Q: The site on this DUF4262 domain-containing protein from Pseudonocardia mixes greasy side chains, charged ones and the exposed backbone of a strand. How can a 70-residue minibinder cover the greasy parts while giving the polar groups partners to replace water?

Target: MCAMCASESYEQVVADLAETVREHGWAVRVVYGTGRRPPWAYTVGLGSSGLPELVVTGLPAERAVDLLNDVAEHVLDAGVAPRPGERAAAALEYVEVAEPDAHLVHAVALYGEGRRAVQVVWADEAGRWPWDPAAGGVQPVLGPRSPDAPPLT

Starting binder: HYYELPPLEDVRRARRLGEKFFRENPKSIEDGQEFRVILDNGDEFYPRYLLEDGKLVEILVSEAVYPLPR

This is the structural model for those sequences.
Amino acid sequence: MCAMCASESYEQVVADLAETVREHGWAVRVVYGTGRRPPWAYTVGLGSSGLPELVVTGLPAERAVDLLNDVAEHVLDAGVAPRPGERAAAALEYVEVAEPDAHLVHAVALYGEGRRAVQVVWADEAGRWPWDPAAGGVQPVLGPRSPDAPPLT
Amino acid sequence: HYYELPPLEDVRRARRLGEKFFRENPKSIEDGQEFRVILDNGDEFYPRYLLEDGKLVEILVSEAVYPLPR
Repeated sequence: MCAMCASESYEQVVADLAETVREHGWAVRVVYGTGRRPPWAYTVGLGSSGLPELVVTGLPAERAVDLLNDVAEHVLDAGVAPRPGERAAAALEYVEVAEPDAHLVHAVALYGEGRRAVQVVWADEAGRWPWDPAAGGVQPVLGPRSPDAPPLT
Repeated sequence: HYYELPPLEDVRRARRLGEKFFRENPKSIEDGQEFRVILDNGDEFYPRYLLEDGKLVEILVSEAVYPLPR
């Protein structure tokens, strides 16, 4: 069967996304990694509540989905946007995404340009953050670290 | 009523189908263009084509996942 019959309208894809976001509150889009690019994921739907979308990079799909769903649920329950530099947990820190429209293609398709996004930056099991020179670049950080963030050590 | 991630083999199948579609239609695809791929089991993936100077550099495959019921 030809699964690439997808010259079908992109408008229908966006409409299906909108309906699903309405039904479930938000969706997570997973962009699978390649040999050249780490994976990333982001939420679509938090913008309807006036909140930034959430982004994570460098995690395998299952971990990324679990993390974003947990954070999205928490942020919606609190009704307060994550603040850049804030530690959501001992190993999680928020960073404002500098060019969100370049990374959140389906959020742009659904809501238009200009939506905010906040990345959930994680420290690895050794407590190493991606800003550590020894971290190796596996977690791209999509904006400058907040000057309000606590010291890494 | 909840969504589970597909096996990695299905992601690879979607990427392979995206590669085939590009080979068969190289002049019809623009940089950054995204298509929908629906596998036989109904799973939907979205290959996005990245081109430089008209040559395929990479196919980024994505998928939408929804929160599990509380």

A: The starting design lays its third strand along the target's, pairing with the backbone of target V28, V30 and Y32, while side chains reach the surrounding helices and loops. All structures and binding effects described here are computed, not measured.

Q: The first variant makes the binder mutations E34->D and I38->A. Loop residue E34 forms a salt bridge with target R29 and a hydrogen bond with H106, while I38, in the first strand, grazes target A3. What happens?

A: The pair is predicted to be harmless, without improving on the start, which remains the running best. The shorter D34 keeps the bond to H106 but loses R29, and A38 brushes the target's N-terminus. That salt bridge seems dispensable here.

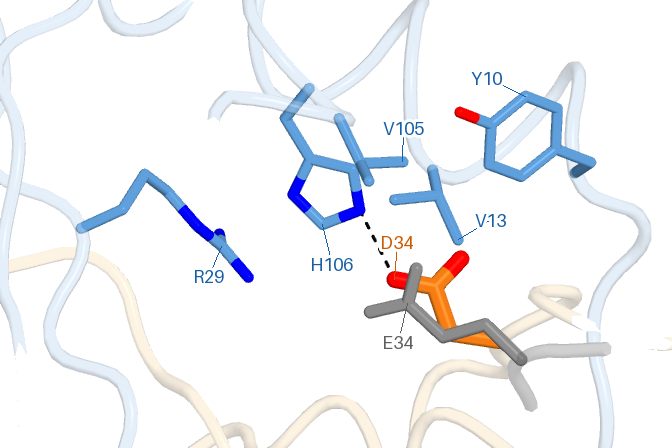
E34->D near target R29 and H106, with the old side chain gray, the new one orange and target residues blue. Only one of the repeated predictions is pictured each time, with dashes for its possible hydrogen bonds; the text counts only contacts that most of the models share.

Q: What about E34->Q with Y66->I? Binder Y66, just past the third strand, rests against target T20, H24 and A27.

A: This variant is predicted to be harmful, and its placement on the target becomes uncertain. Glutamine removes a charge and isoleucine removes a broad aromatic surface. Either could matter.

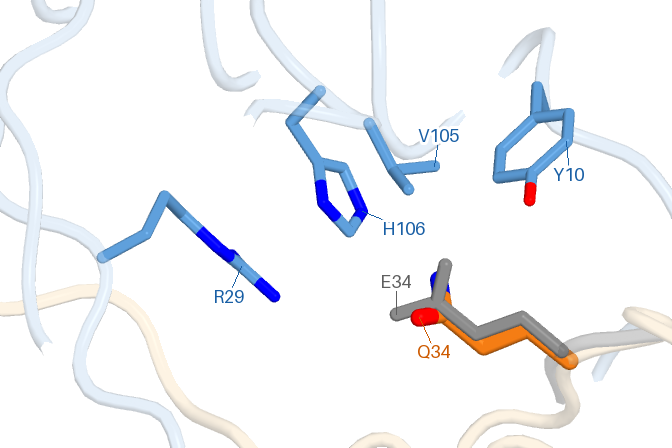
E34->Q with target Y10, R29, V105 and H106.

Q: Binder P67 sits in a loop against target H24 and W26. How does P67->K fare?

A: It is predicted to be harmless, and is not kept. K67 makes a backbone hydrogen bond to H24 and a salt bridge with target E73, perhaps just offsetting the lost proline packing.

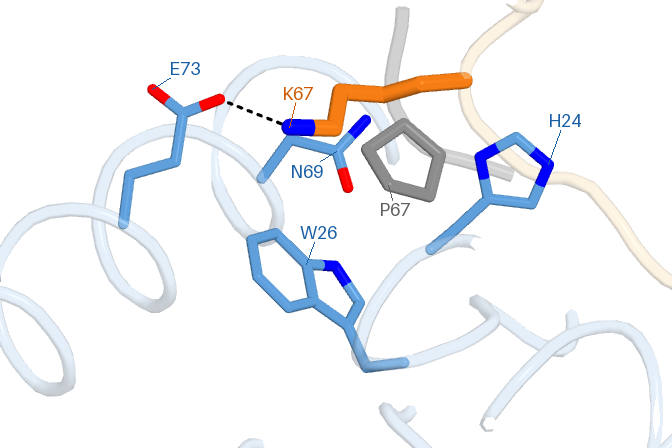
P67->K among target H24, W26, N69 and E73.

Q: And L50->I, where the leucine in the binder's second strand only skims target R37?

A: The prediction is a harmless swap, leaving the running best unchanged. Isoleucine skims R37 too, so its different branching probably matters little at this fringe.

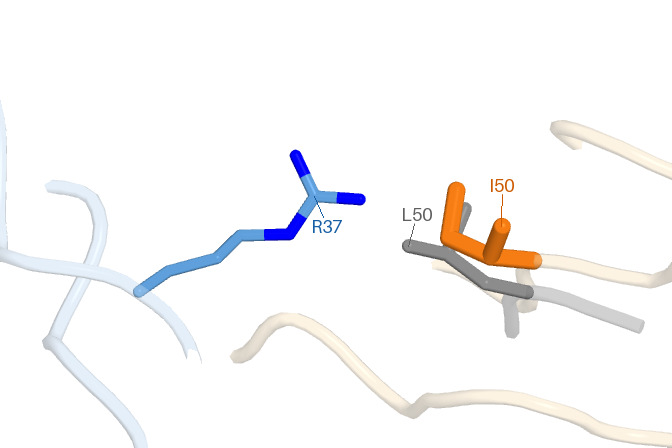
L50->I beside target R37.

Q: Take E58->F with E63->P, both in the third strand. Binder E58 hydrogen-bonds to target T34 and forms a salt bridge with R37. Binder E63 pairs with the backbone of target V30 and hydrogen-bonds to Y32.

A: Together they are predicted to be very harmful, leaving no reliable bound arrangement. Phenylalanine cannot replace the acid's polar bonds, and proline lacks the backbone NH used in strand pairing. Both are plausible causes.

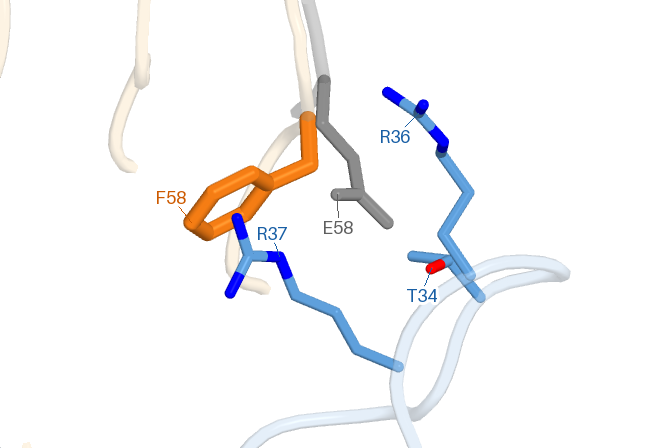
E58->F near target T34, R36 and R37, with the variant laid onto the earlier design's pose.

Q: L17, in the binder's first helix, has no lasting contact with the target. What does L17->F do?

A: It comes out as harmless in the predictions, and is not carried forward. The ring reaches target C2 and M4, but contact with a possibly mobile chain end may be worth little.

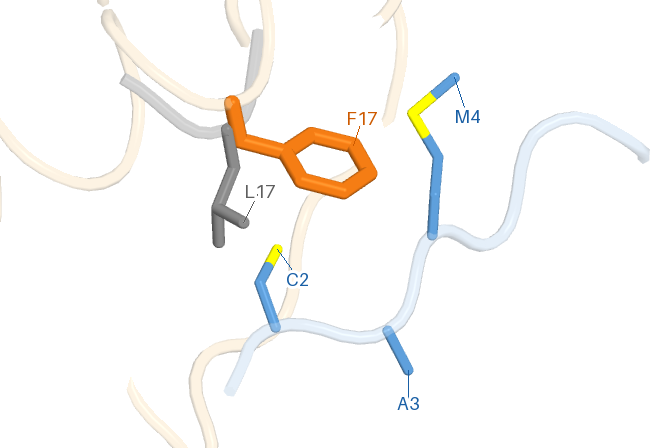
L17->F beside target C2, A3 and M4.

Q: Binder L60, in the third strand, lightly touches target V31, T34, R37 and W40. How about L60->R?

A: This mutation alone is predicted to be very harmful, and the binder finds no dependable position. It likely forces a positive charge into a partly greasy niche next to target R37. Even a lightly touching residue can be hard to replace.

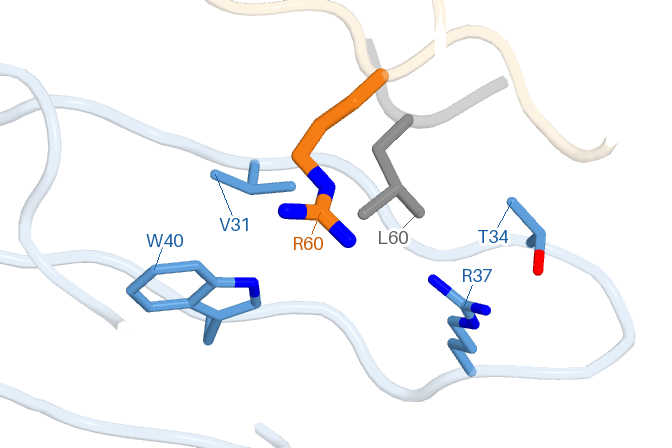
L60->R among target V31, T34, R37 and W40.

Q: Now H1->S with A64->N. The binder's H1 has no regular target contact, and A64, in the third strand, grazes target V28 and R29.

A: The pair is predicted to be helpful and becomes the running best. N64 hydrogen-bonds to R29, S1 brushes target E62 and D66, and binder Y3 gains a bond to the backbone of E62. Giving the arginine another polar partner is an appealing explanation, though neither mutation is seen alone.

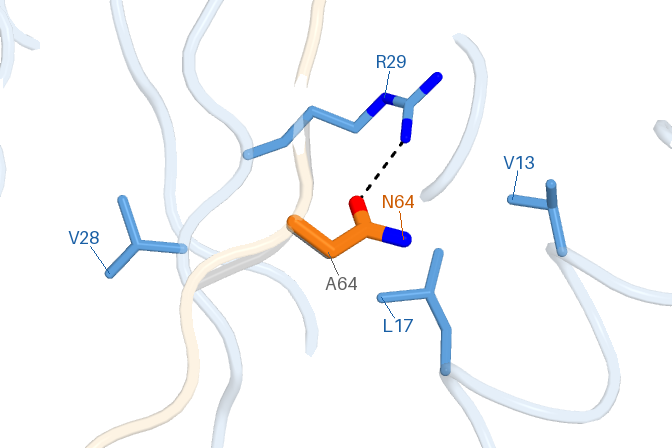
A64->N with target V13, L17, V28 and R29.

Q: On that new background, what of Y49->V? This tyrosine in the binder's second strand just reaches target M4.

A: Harmless is the prediction, and the running best stands. Valine makes no lasting target contact, suggesting that the ring's touch contributes little.

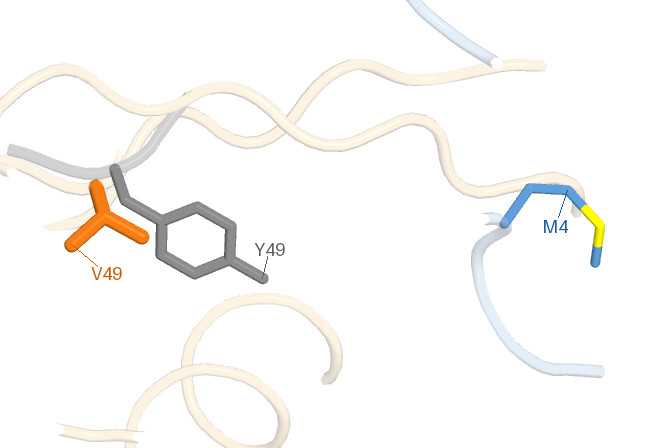
Y49->V near target M4.

Q: R70->E reverses the charge at the binder's C-terminus. The arginine starts out bridging to target E73 and D77, but in the running best it only brushes W26, E73 and L76.

A: The reversal is predicted to be helpful, and it joins the running best. E70 has no steady partner, while elsewhere binder R15 gains a hydrogen bond to the backbone of target G33. The local contacts do not explain the improvement.

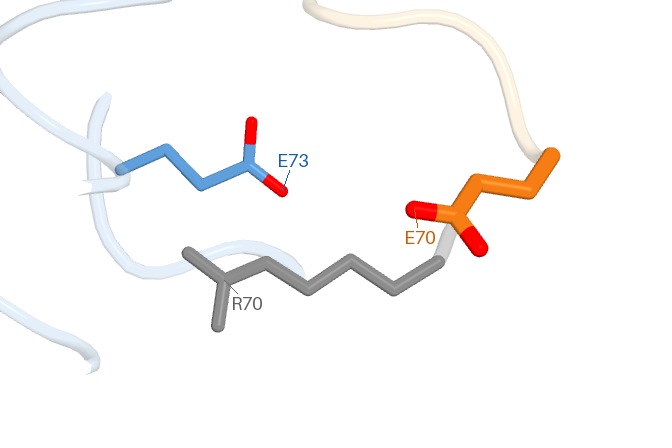
R70->E near target E73, with the old binder laid onto the new pose.

Q: What follows from L5->A with F45->N? Binder L5, in the opening loop, lies against target A61 and E62, and F45, in the second strand, grazes target Y32.

A: The predicted effect is very harmful, with no trustworthy docking. Alanine would cover less of the target helix, and asparagine might weaken the binder's own hydrophobic packing. Their shares cannot be separated.

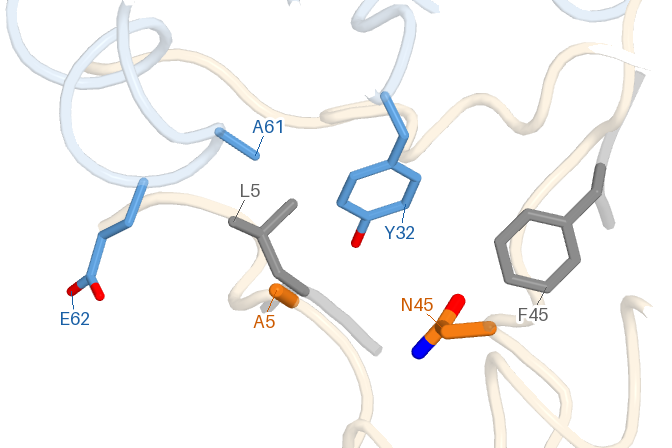
L5->A and F45->N with target Y32, A61 and E62.

Q: Binder N64 hydrogen-bonds to target R29. What if N64->Q lengthens it?

A: That is predicted to be harmful, so asparagine stays. Q64 still bonds to R29 and also touches target A27, but binder F35 loses contact with target A6, and binder E63 its packing against Y32. The extra carbon may nudge the binder out of its fit.

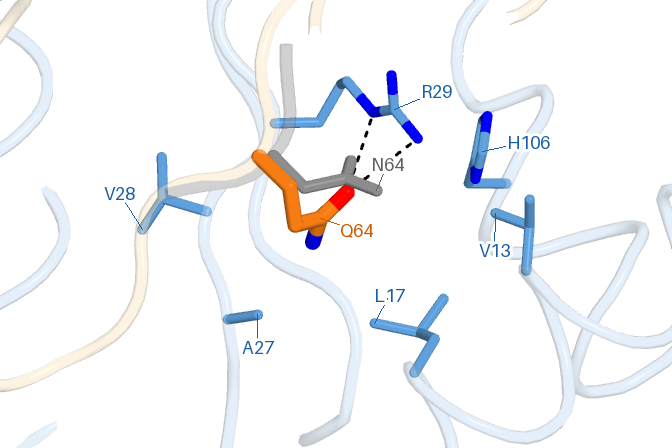
N64->Q with target V13, L17, A27, V28, R29 and H106.

Q: And R48->E, in the binder's second strand, where the arginine now only skims target V105?

A: This charge reversal is predicted to be harmless, and is not adopted. E48 makes no steady contact, so the position seems peripheral. Binder R15 loses its bond to target G33 at no evident cost.

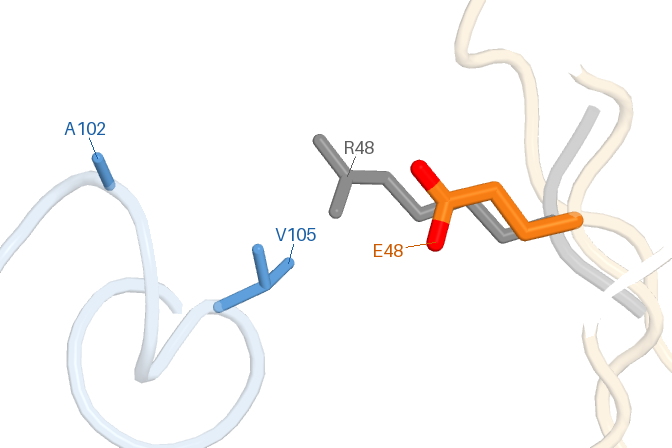
R48->E near target A102 and V105.

Q: Consider F21->Y with E58->R. F21, in the binder's first helix, currently has no steady target contact. Binder E58 lies against target T34, R36 and R37, hydrogen-bonding to the threonine and pairing with the charge of R37.

A: The predictions make this very harmful, and the bound geometry is unresolved. An arginine facing target arginines would probably be repelled, although the added hydroxyl at 21 could contribute too.

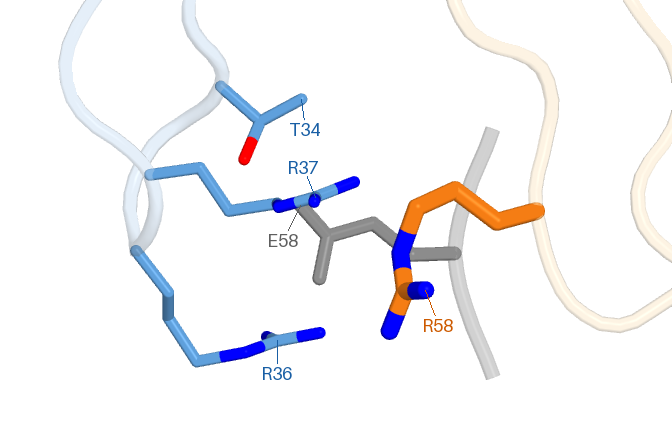
E58->R facing target T34, R36 and R37.

Q: Binder Y46, in the second strand, rests on target V13. What does Y46->W bring?

A: Tryptophan is predicted to be harmful there. It still touches V13, while binder L50 gains contact with target R37 and binder R15 loses its bond to G33. The bulkier ring may shift the fit, but the contacts give no clear cause.

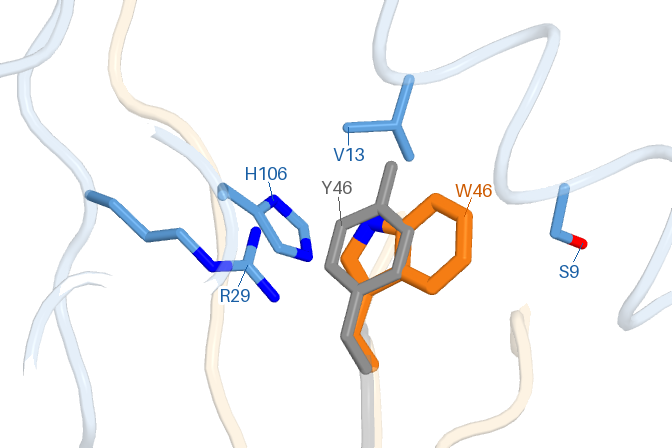
Y46->W with target S9, V13, R29 and H106.

Q: How about F45->W with E58->D? Binder F45 grazes target Y32, and E58 holds the target loop containing T34, R36 and R37.

A: Though chemically conservative, the pair is predicted to be very harmful. D58 keeps the hydrogen bond and salt bridge but loses target R36, and W45 has no steady target contact. Binder E34 also loses its bonds to target R29 and H106. A shorter acid or a larger ring could each displace the binder.

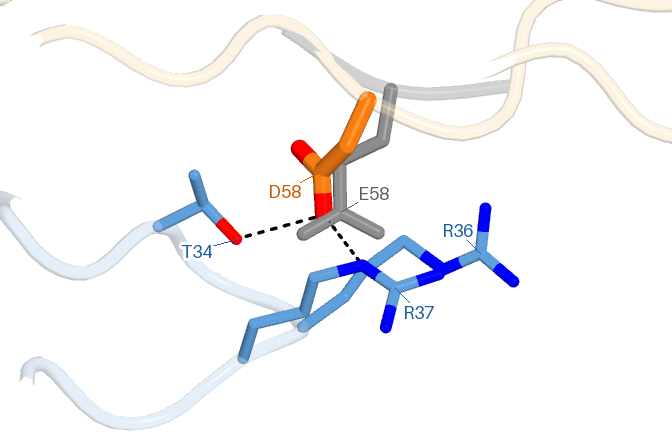
E58->D with target T34, R36 and R37.

Q: Binder E63 pairs with the backbone of target V30, and both touches and hydrogen-bonds to Y32. What does E63->V do?

A: Valine is predicted to be helpful, and this variant becomes the running best. It keeps the backbone pairing and the contact with Y32 while giving up the hydrogen bond to that tyrosine, and binder Y46 now reaches target R29. Valine favors strands and offers the ring a nonpolar neighbor, which likely outweighs the lost bond.

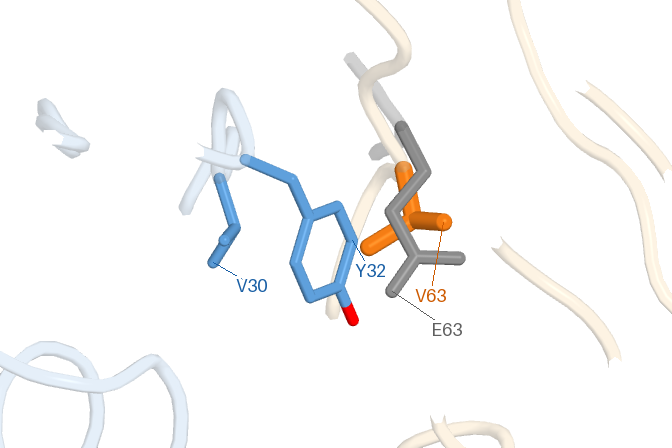
E63->V beside target V30 and Y32.

Q: Which design is best overall?

A: That last variant, carrying H1->S, E63->V, A64->N and R70->E. It is predicted to be a large improvement on the start, with a confidently modelled interface.

Final binder: SYYELPPLEDVRRARRLGEKFFRENPKSIEDGQEFRVILDNGDEFYPRYLLEDGKLVEILVSVNVYPLPE

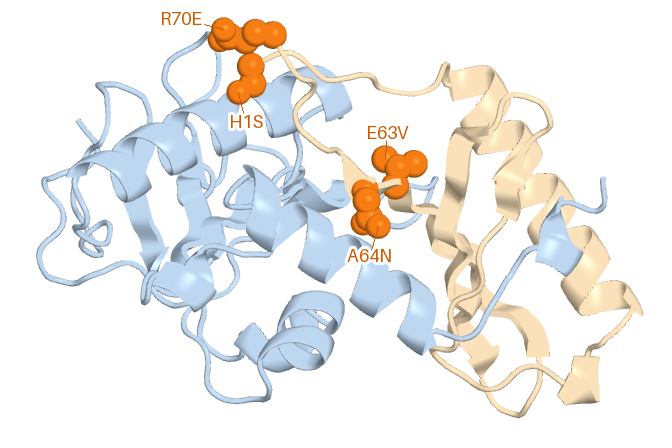
The final complex, with the target pale blue, the binder pale orange and side chains that differ from the start as orange spheres.

Q: What does this target want from a binder?

A: The predictions favor a strand whose positions 61, 63 and 65 pair with the backbone of target Y32, V30 and V28. They prefer valine to glutamate at binder 63 and asparagine to glutamine at 64, where it joins binder S62 and E34 around target R29. They favor keeping leucine at 60, by target R37 and W40, and tyrosine at 46, over target V13.

Glutamate at binder 58 appears suited to target T34 and R37, although every change there comes with another mutation. The same caution applies to binder L5, F45 and Y66. Nonpolar cover completes the modelled interface, with binder L8 and V11 on target Y32, and F21, F35 and V37 on target M4.

Binder positions 17, 48, 49, 50 and 67 tolerate the replacements tried, and glutamate beats arginine at 70 for unclear reasons. The predictions argue against arginine at 60 and extra bulk at 46 or 64, and less certainly against replacing E58 or putting proline in the pairing strand.